Designing a nanobody against a DUF4288 domain-containing protein

The surface this nanobody covers is built from helices and loops, with aromatic and aliphatic side chains in one area and charged ones in another. It belongs to the target, a DUF4288 domain-containing protein from Gammaproteobacteria. Every structure and binding effect described here is computed, and none is measured.

Target sequence: MLGLVKGNDQTIGFVYYCLLCGVINMDEVNRWAEKVIGENEVSDLPDYIFDLIDFKGEVTELRRLIGLFPSWECTKAQDRAVCGIAVKRGEKLSQDDVSFNEEQALEALKKHPEIEKLFRETFPFIDL

Starting nanobody: EVQLVESGGGLVQAGGSLRLSCVASGIDFNMIKMAWYRQPPGNERDWVATIRVGDTSYADSVKGRFTVSRDNAKNTLYLQMNSLEPEDTATYYCWDKFLLIWGQGTLVTVSS

Backbone model:
Amino acid sequence: MLGLVKGNDQTIGFVYYCLLCGVINMDEVNRWAEKVIGENEVSDLPDYIFDLIDFKGEVTELRRLIGLFPSWECTKAQDRAVCGIAVKRGEKLSQDDVSFNEEQALEALKKHPEIEKLFRETFPFIDL
Amino acid sequence: EVQLVESGGGLVQAGGSLRLSCVASGIDFNMIKMAWYRQPPGNERDWVATIRVGDTSYADSVKGRFTVSRDNAKNTLYLQMNSLEPEDTATYYCWDKFLLIWGQGTLVTVSS
């Protein structure tokens, strides 16, 4: 299934998680929505996807637009691997967010290729 | 509507302990990434501790004295504060970093 609706929301959950963690930006959310529309039948998509292609509002408005609390389940090692993607994209990790450093995050990413694969499949337009 | 409500603050003598609670309401809520902040009287809000999927981190000023934890079944975040000092006097706030929402705060006063 597409993972875009309450009860089966892991895809939008991963996108939202990446946005809030600073791994992607809002323009990349817009482009992800364009990809989703291009890959699927219009009748299979929730309405909010179409609103996302040009959404420029605040992150709090994004949650209201989606109309659910998106969630993505992961282990603590996989969460660290997501931080590793942010580091590969040039982000710095801060002490008020994580207890580990950039090297540890990159190592977790190497140990969890399923996370890098998921990211590349979700955002094929991002050169990682 | 998701709300965060802190409790457990109060007056305590230096060297004492308090346990703060932050209860989240809203059945779609999950506590993936939560933090405690504090605002000393007349000062800005300072980071205290963060908890995320199995990882905890602490400000240097509280390491070894404070412990953050959570009970996802109860939608509750905790801050155990030991060896309290007058400098720990502040309004303590919980913060959901995923939803970008604050609690209303609970006052802790540490007397010498």

Numbering runs sequentially along each chain, without an antibody numbering scheme. Each trial makes substitutions in the parent, the best design so far, and is compared with it. CDR1, CDR2 and CDR3 are the nanobody's binding loops.

What happens when CDR2 takes aspartate 55 to isoleucine and serine 57 to glutamine? The pair is predicted to destabilize the complex severely. In the parent, Asp55 hydrogen bonds to the side chain and backbone of target Ser99 and rests against target Phe100, while Ser57 bonds to the backbone of target Gln95. The variant has no reliable binding position. Isoleucine's side chain cannot hydrogen bond, but either substitution could be responsible.

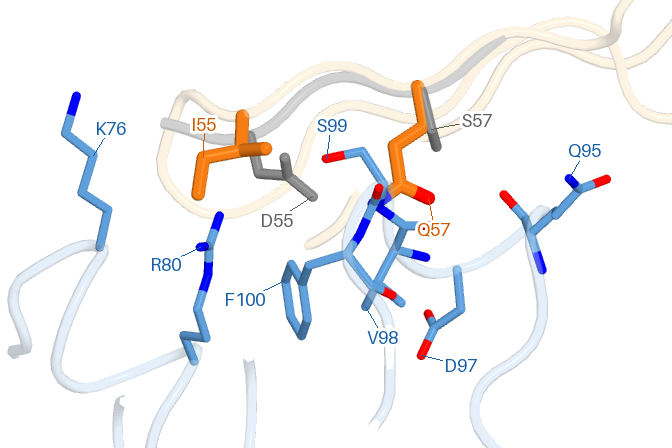
Aspartate 55 to isoleucine and serine 57 to glutamine, laid onto the parent's pose near target Gln95, Ser99 and Phe100, with old side chains gray, new ones orange and target residues blue. Here and below, any dashes link polar atoms that lie close in one sampled model; some don't hold up in repeat predictions, and the text doesn't count them.

And what of aspartate 55 to serine alone? The predicted effect is strongly negative, and the nanobody again cannot be placed with confidence. Serine can hydrogen bond, but it is shorter and uncharged. Polarity alone therefore seems insufficient beside target Ser99, and the carboxylate's reach or charge probably matters.

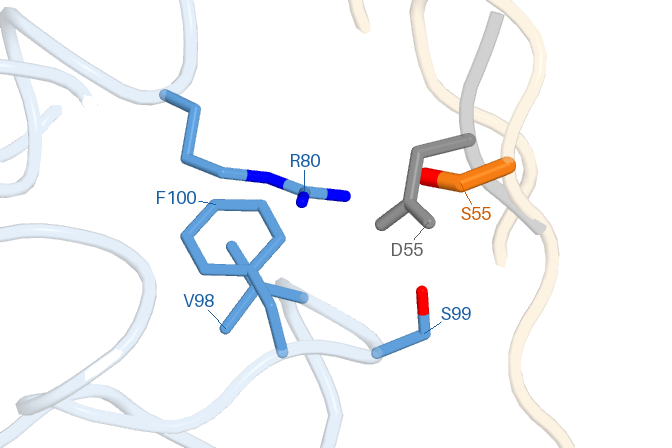
Aspartate 55 to serine, near target Arg80, Ser99 and Phe100.

How does aspartate 55 to phenylalanine fare, together with aspartate 28 to asparagine in CDR1? This variant is predicted to bind far worse, with no dependable pose. Asp28 only grazes target Phe69 in the parent, so suspicion falls on position 55. A ring might seem to suit nearby target Phe100, but it too sacrifices the carboxylate.

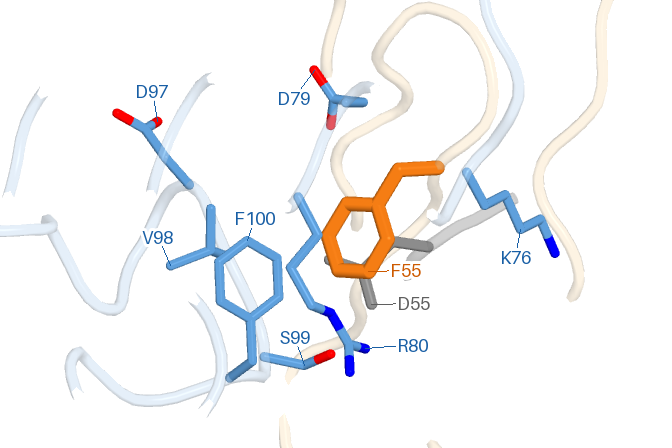
Aspartate 55 to phenylalanine, near target Lys76, Arg80, Ser99 and Phe100.

What follows from aspartate 28 to tryptophan with valine 53 to glutamate in CDR2? The modelled interaction gets weaker. Trp28 stays at the fringe of target Phe69. Val53 lies against target Thr75, Lys76 and Asp79, whereas Glu53 keeps only Asp79, a like charge that may repel it. Binder Arg52 also loses its salt bridge to target Asp97, although binder Lys33 gains contact there. The parent stays.

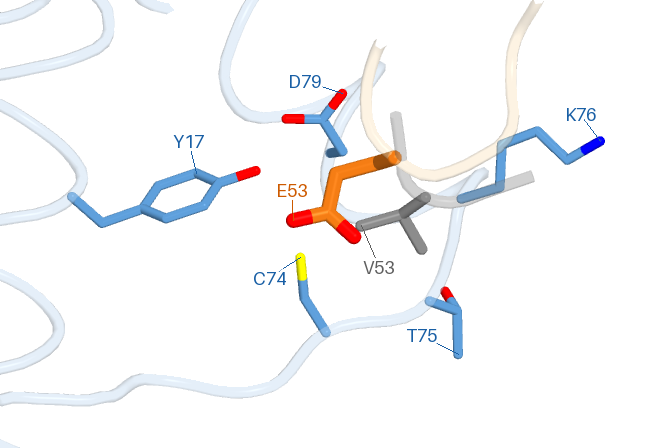
Valine 53 to glutamate, beside target Thr75, Lys76 and Asp79.

What do isoleucine 32 to phenylalanine in CDR1 and phenylalanine 98 to tryptophan in CDR3 do together? Predicted binding is about unchanged, and neither is kept. Ile32 touches target Tyr17, but Phe32 finds no steady partner. Trp98 retains target Tyr17 and Leu20 while giving up Tyr16. This hydrophobic helical patch seems to tolerate the added bulk without rewarding it.

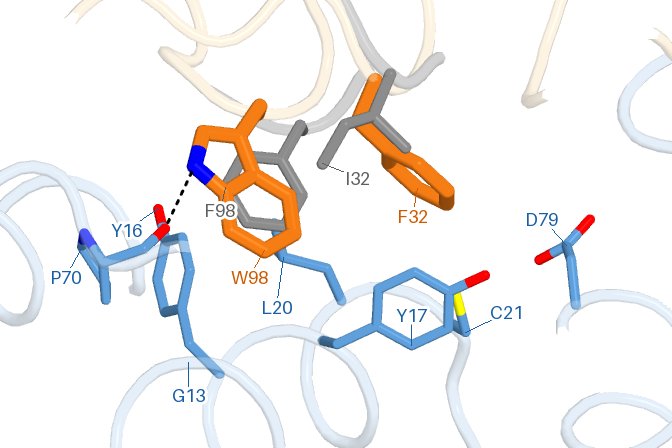
Phenylalanine 98 to tryptophan and isoleucine 32 to phenylalanine, near target Tyr16, Tyr17 and Leu20.

Where does phenylalanine 29 to isoleucine in CDR1, paired with arginine 52 to lysine in CDR2, lead? It is expected to hurt badly, leaving the binding position uncertain. Phe29 only brushes target Phe69, but Arg52 forms salt bridges with target Asp79 and Asp97 and lies against Val98. Lysine keeps the charge without the broad guanidinium group that can span carboxylates. That is a plausible cause, though Phe29 might also support its own loop.

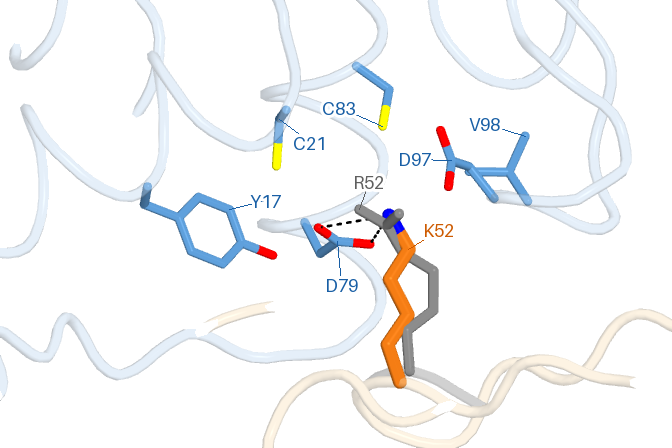
Arginine 52 to lysine, near target Asp79, Asp97 and Val98.

Suppose arginine 52 to lysine comes with threonine 50 to tyrosine in CDR2 and leucine 99 to methionine in CDR3: what then? The modelled interaction gets much weaker, and no trustworthy pose emerges. In the parent, Thr50 bonds to the backbone of target Asp96 and touches Asp97, while Leu99 meets target Phe69. Tyrosine may crowd the acidic loop, but the loss of arginine could also explain the result.

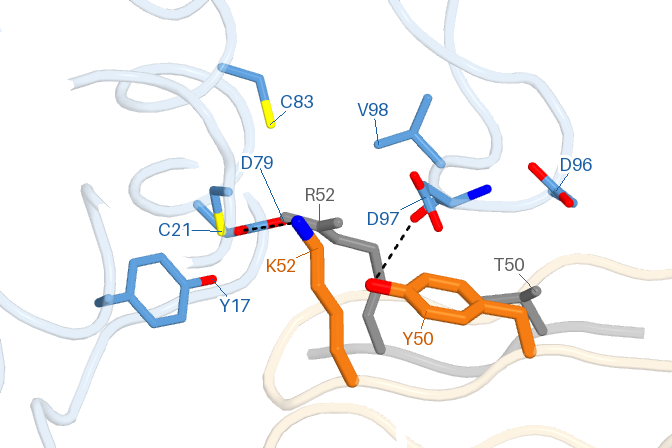
Arginine 52 to lysine and threonine 50 to tyrosine, near target Asp79, Asp96 and Asp97.

What about arginine 52 to leucine, serine 57 to tyrosine and phenylalanine 98 to isoleucine? The set is predicted to destabilize the complex greatly, with no convincing placement. Leucine cannot form salt bridges, tyrosine puts bulk beside target Gln95, and isoleucine removes the ring that meets target Tyr16, Tyr17 and Leu20. Their separate costs are unknown.

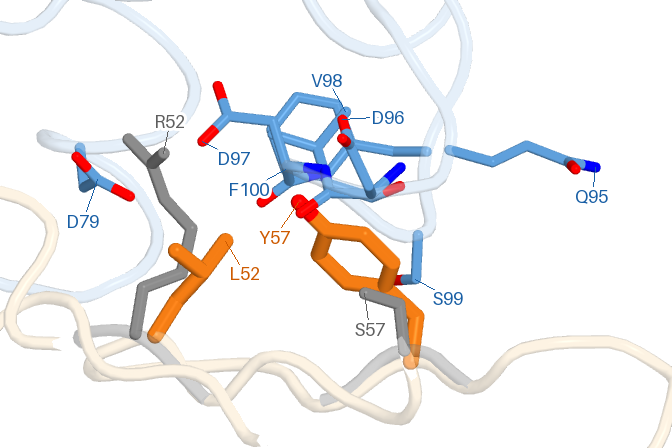
Arginine 52 to leucine and serine 57 to tyrosine, laid onto the parent's pose near target Asp79, Gln95 and Asp97.

How does the complex respond to aspartate 28 to histidine with serine 57 to arginine? The predicted effect is negative. His28 only skims target Lys6 and Phe69. Arg57 keeps the contacts with target Gln95 and Ser99 and adds Val98. Elsewhere, however, binder Trp47 and Lys97 lose their hold on target Asp96, and binder Asp55 leaves target Phe100. The long side chain may shift how this target loop sits.

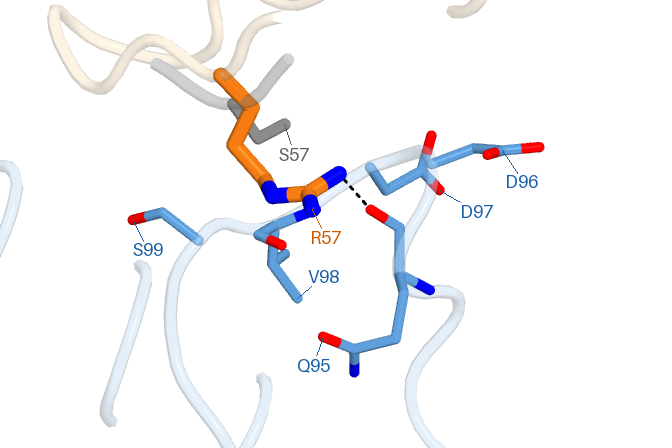
Serine 57 to arginine, along the target loop from Gln95 to Ser99.

What comes of lysine 33 to leucine in CDR1, serine 57 to leucine, and lysine 97 to asparagine in CDR3? The design is predicted to bind much worse and has no well-defined pose. Both parent lysines form salt bridges with target Asp97, and Lys97 also bonds to the backbone of target Asp96. Neutralizing them probably leaves the acidic loop poorly compensated, though Leu57, unable to replace serine's hydroxyl, may contribute. The starting design remains the parent.

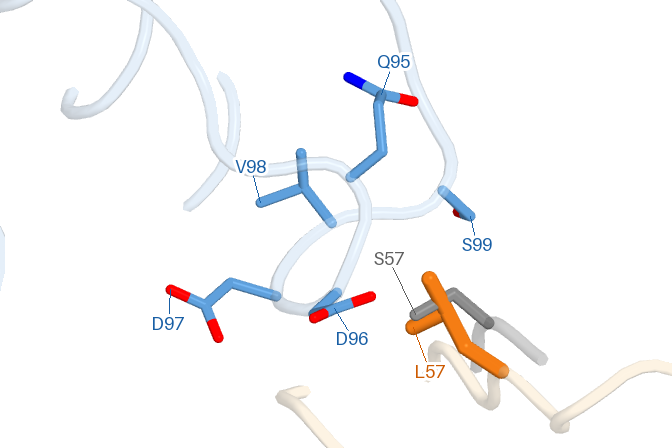
Serine 57 to leucine, near target Gln95, Asp97 and Ser99.

What happens in CDR3 with leucine 99 to tyrosine and leucine 100 to methionine? The pair is expected to hurt. Tyr99 keeps target Phe69 and reaches Arg63, while Met100 keeps target Val59 but loses Thr60. The backbone of binder Gly54 also gains a hydrogen bond to target Lys76. These contacts do not readily explain the decline.

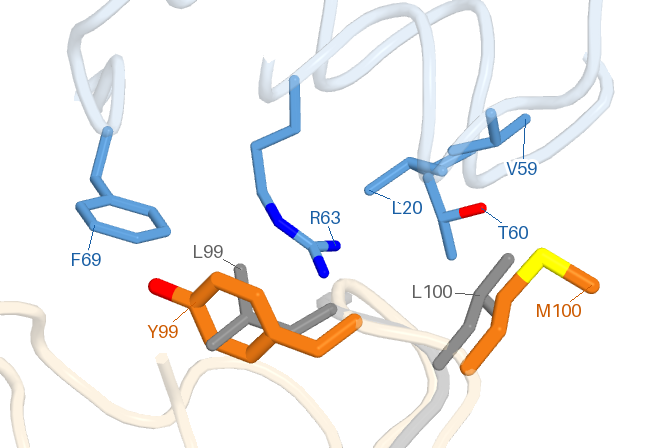
Leucine 99 to tyrosine and leucine 100 to methionine, near target Val59, Thr60, Arg63 and Phe69.

How do isoleucine 32 to phenylalanine, valine 53 to phenylalanine and leucine 100 to alanine work together? They are predicted to stabilize the complex, and this variant becomes the parent. Phe32 again loses target Tyr17, and Ala100 retains only target Val59. Phe53 trades target Thr75 for Cys74 while keeping Lys76 and Asp79.

Around them, binder Tyr37 gains a hydrogen bond to target Asp96, and binder Arg52 gains one to the backbone of target Asp97, which binder Thr50 no longer touches. Binder Asp55 exchanges its bonds to target Ser99 for a salt bridge with Lys76. The ring at 53 may seat CDR2 more favorably, but no substitution can be credited alone.

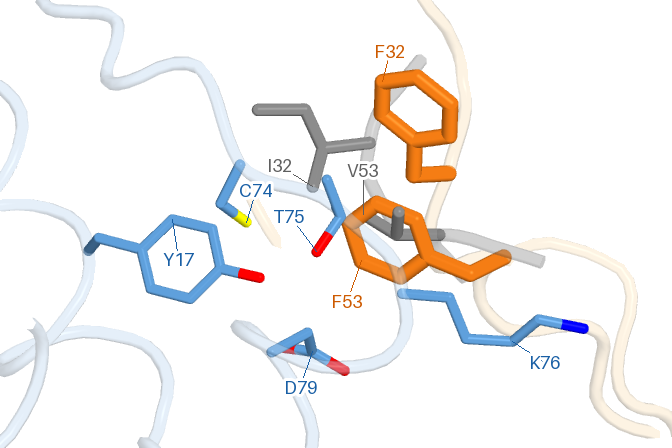
Valine 53 to phenylalanine and isoleucine 32 to phenylalanine, with target Tyr17, Cys74, Lys76 and Asp79.

What does phenylalanine 53 to tryptophan do to this parent? The modelled interaction gets weaker, so phenylalanine stays. Trp53 keeps target Cys74, Lys76 and Asp79 and adds Thr75, so lost contacts offer no explanation. The larger ring may simply fit less comfortably.

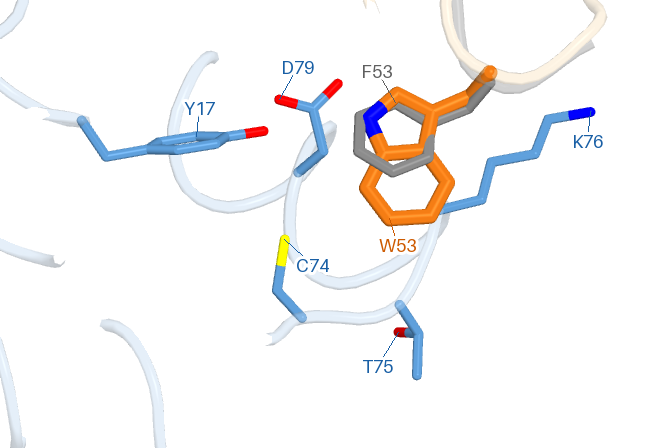
Phenylalanine 53 to tryptophan, beside target Cys74, Thr75, Lys76 and Asp79.

And leucine 99 to alanine, by itself? The predicted effect is positive, and the substitution is carried forward. In this parent, Leu99 bonds to target Arg63 through its backbone but no longer sits against target Phe69. Ala99 keeps that bond and restores the Phe69 contact. A small side chain probably lets CDR3 settle closer, consistent with the earlier variants bearing tyrosine or methionine here.

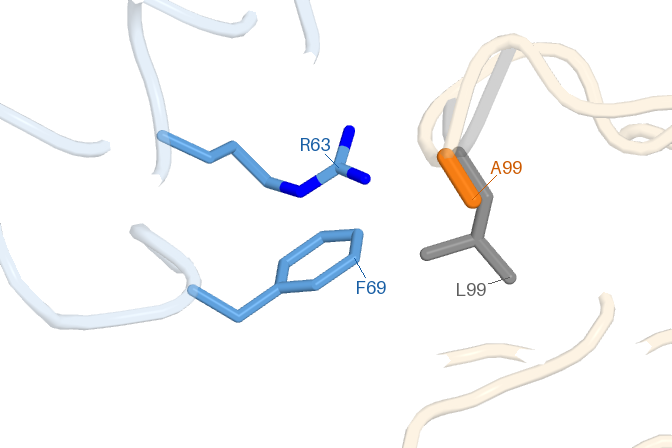
Leucine 99 to alanine, beside target Arg63 and Phe69.

What results from methionine 34 to threonine in CDR1 with glycine 54 to threonine in CDR2? The design is predicted to bind better and becomes the parent. Position 34 has no steady target contact before or after. Thr54 hydrogen bonds to target Lys76, where glycine had no lasting partner. Binder Phe32 now nestles against target Tyr17, Leu20 and Cys21, while binder Phe98 gives up Tyr17 and Cys21 and binder Lys97 leaves Cys21. The new hydroxyl may help, as may an indirect shift of CDR1 caused by Thr34.

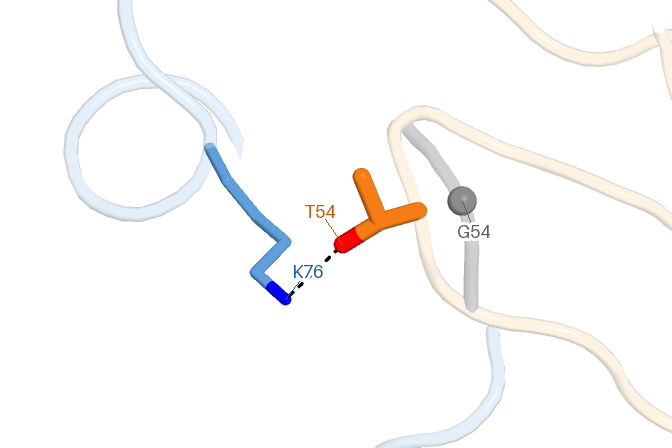
Glycine 54 to threonine, beside target Lys76.

What is the effect of serine 57 to threonine? Predicted binding stays about level, and serine is retained. Ser57 by now only grazes target Gln95, Val98 and Ser99, whereas Thr57 bonds to the Gln95 backbone and rests against Ser99. Binder Thr50 and Asp55 gain contact with target Asp96 and Ser99 respectively, but binder Tyr37 loses its bond to Asp96. The gains and loss may cancel.

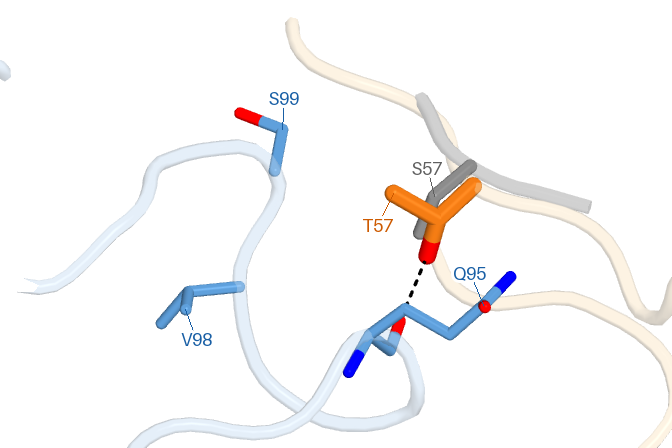
Serine 57 to threonine, near target Gln95, Val98 and Ser99.

How does phenylalanine 32 to tyrosine fare with isoleucine 101 to glutamate in CDR3? The pair is predicted to destabilize the complex and is set aside. Glu101 turns a glancing contact with target Arg63 into a salt bridge, but Tyr32 loses the patch of target Tyr17, Leu20 and Cys21. Binder Lys33 turns from target Asp96 and Asp97 toward Tyr17, and binder Phe29 gains target Phe69. The added hydroxyl may be hard to bury, with the resulting losses outweighing the new contacts.

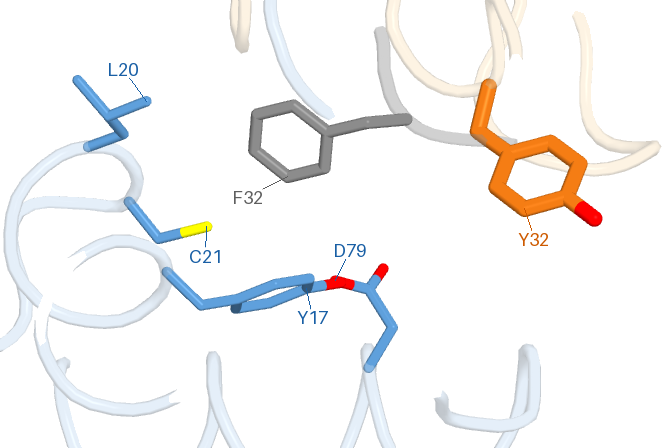
Phenylalanine 32 to tyrosine, near target Tyr17, Leu20 and Cys21.

The best design overall carries Phe32, Thr34, Phe53, Thr54, Ala99 and Ala100. It is predicted to bind far better than the starting nanobody, with a confidently modelled interface.

Final nanobody: EVQLVESGGGLVQAGGSLRLSCVASGIDFNMFKTAWYRQPPGNERDWVATIRFTDTSYADSVKGRFTVSRDNAKNTLYLQMNSLEPEDTATYYCWDKFAAIWGQGTLVTVSS

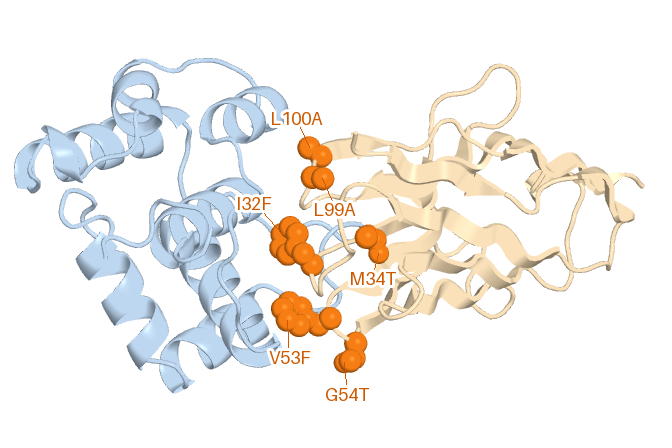
The final complex, with the target pale blue, the binder pale orange and side chains that differ from the start as orange spheres.

What does this target want from a binder? The predictions favor positive charge facing its acidic residues: binder Lys33 and Lys97 at target Asp97, and binder Arg52 spanning target Asp79 and Asp97. Binder Tyr37, Trp47 and Thr50 support these around target Asp96. The predictions also favor aspartate at binder position 55, which in the final model pairs with target Lys76 and Arg80 and bonds to Ser99. A small hydroxyl-bearing side chain suits position 57, and the favored design has another at 54.

For hydrophobic contact, the predictions favor binder Phe32 and Phe98 over the helical patch around target Leu20, Phe53 beside target Cys74 and Lys76, and a small Ala99 that joins binder Val2 and Ile27 at target Phe69. Single substitutions argue against serine at 55 and tryptophan at 53. Combined substitutions suggest, less firmly, avoiding any replacement of Arg52, Lys33 or Lys97, a hydrophobic residue at 55, glutamate at 53, tyrosine at 32 and bulk at 57 or 99.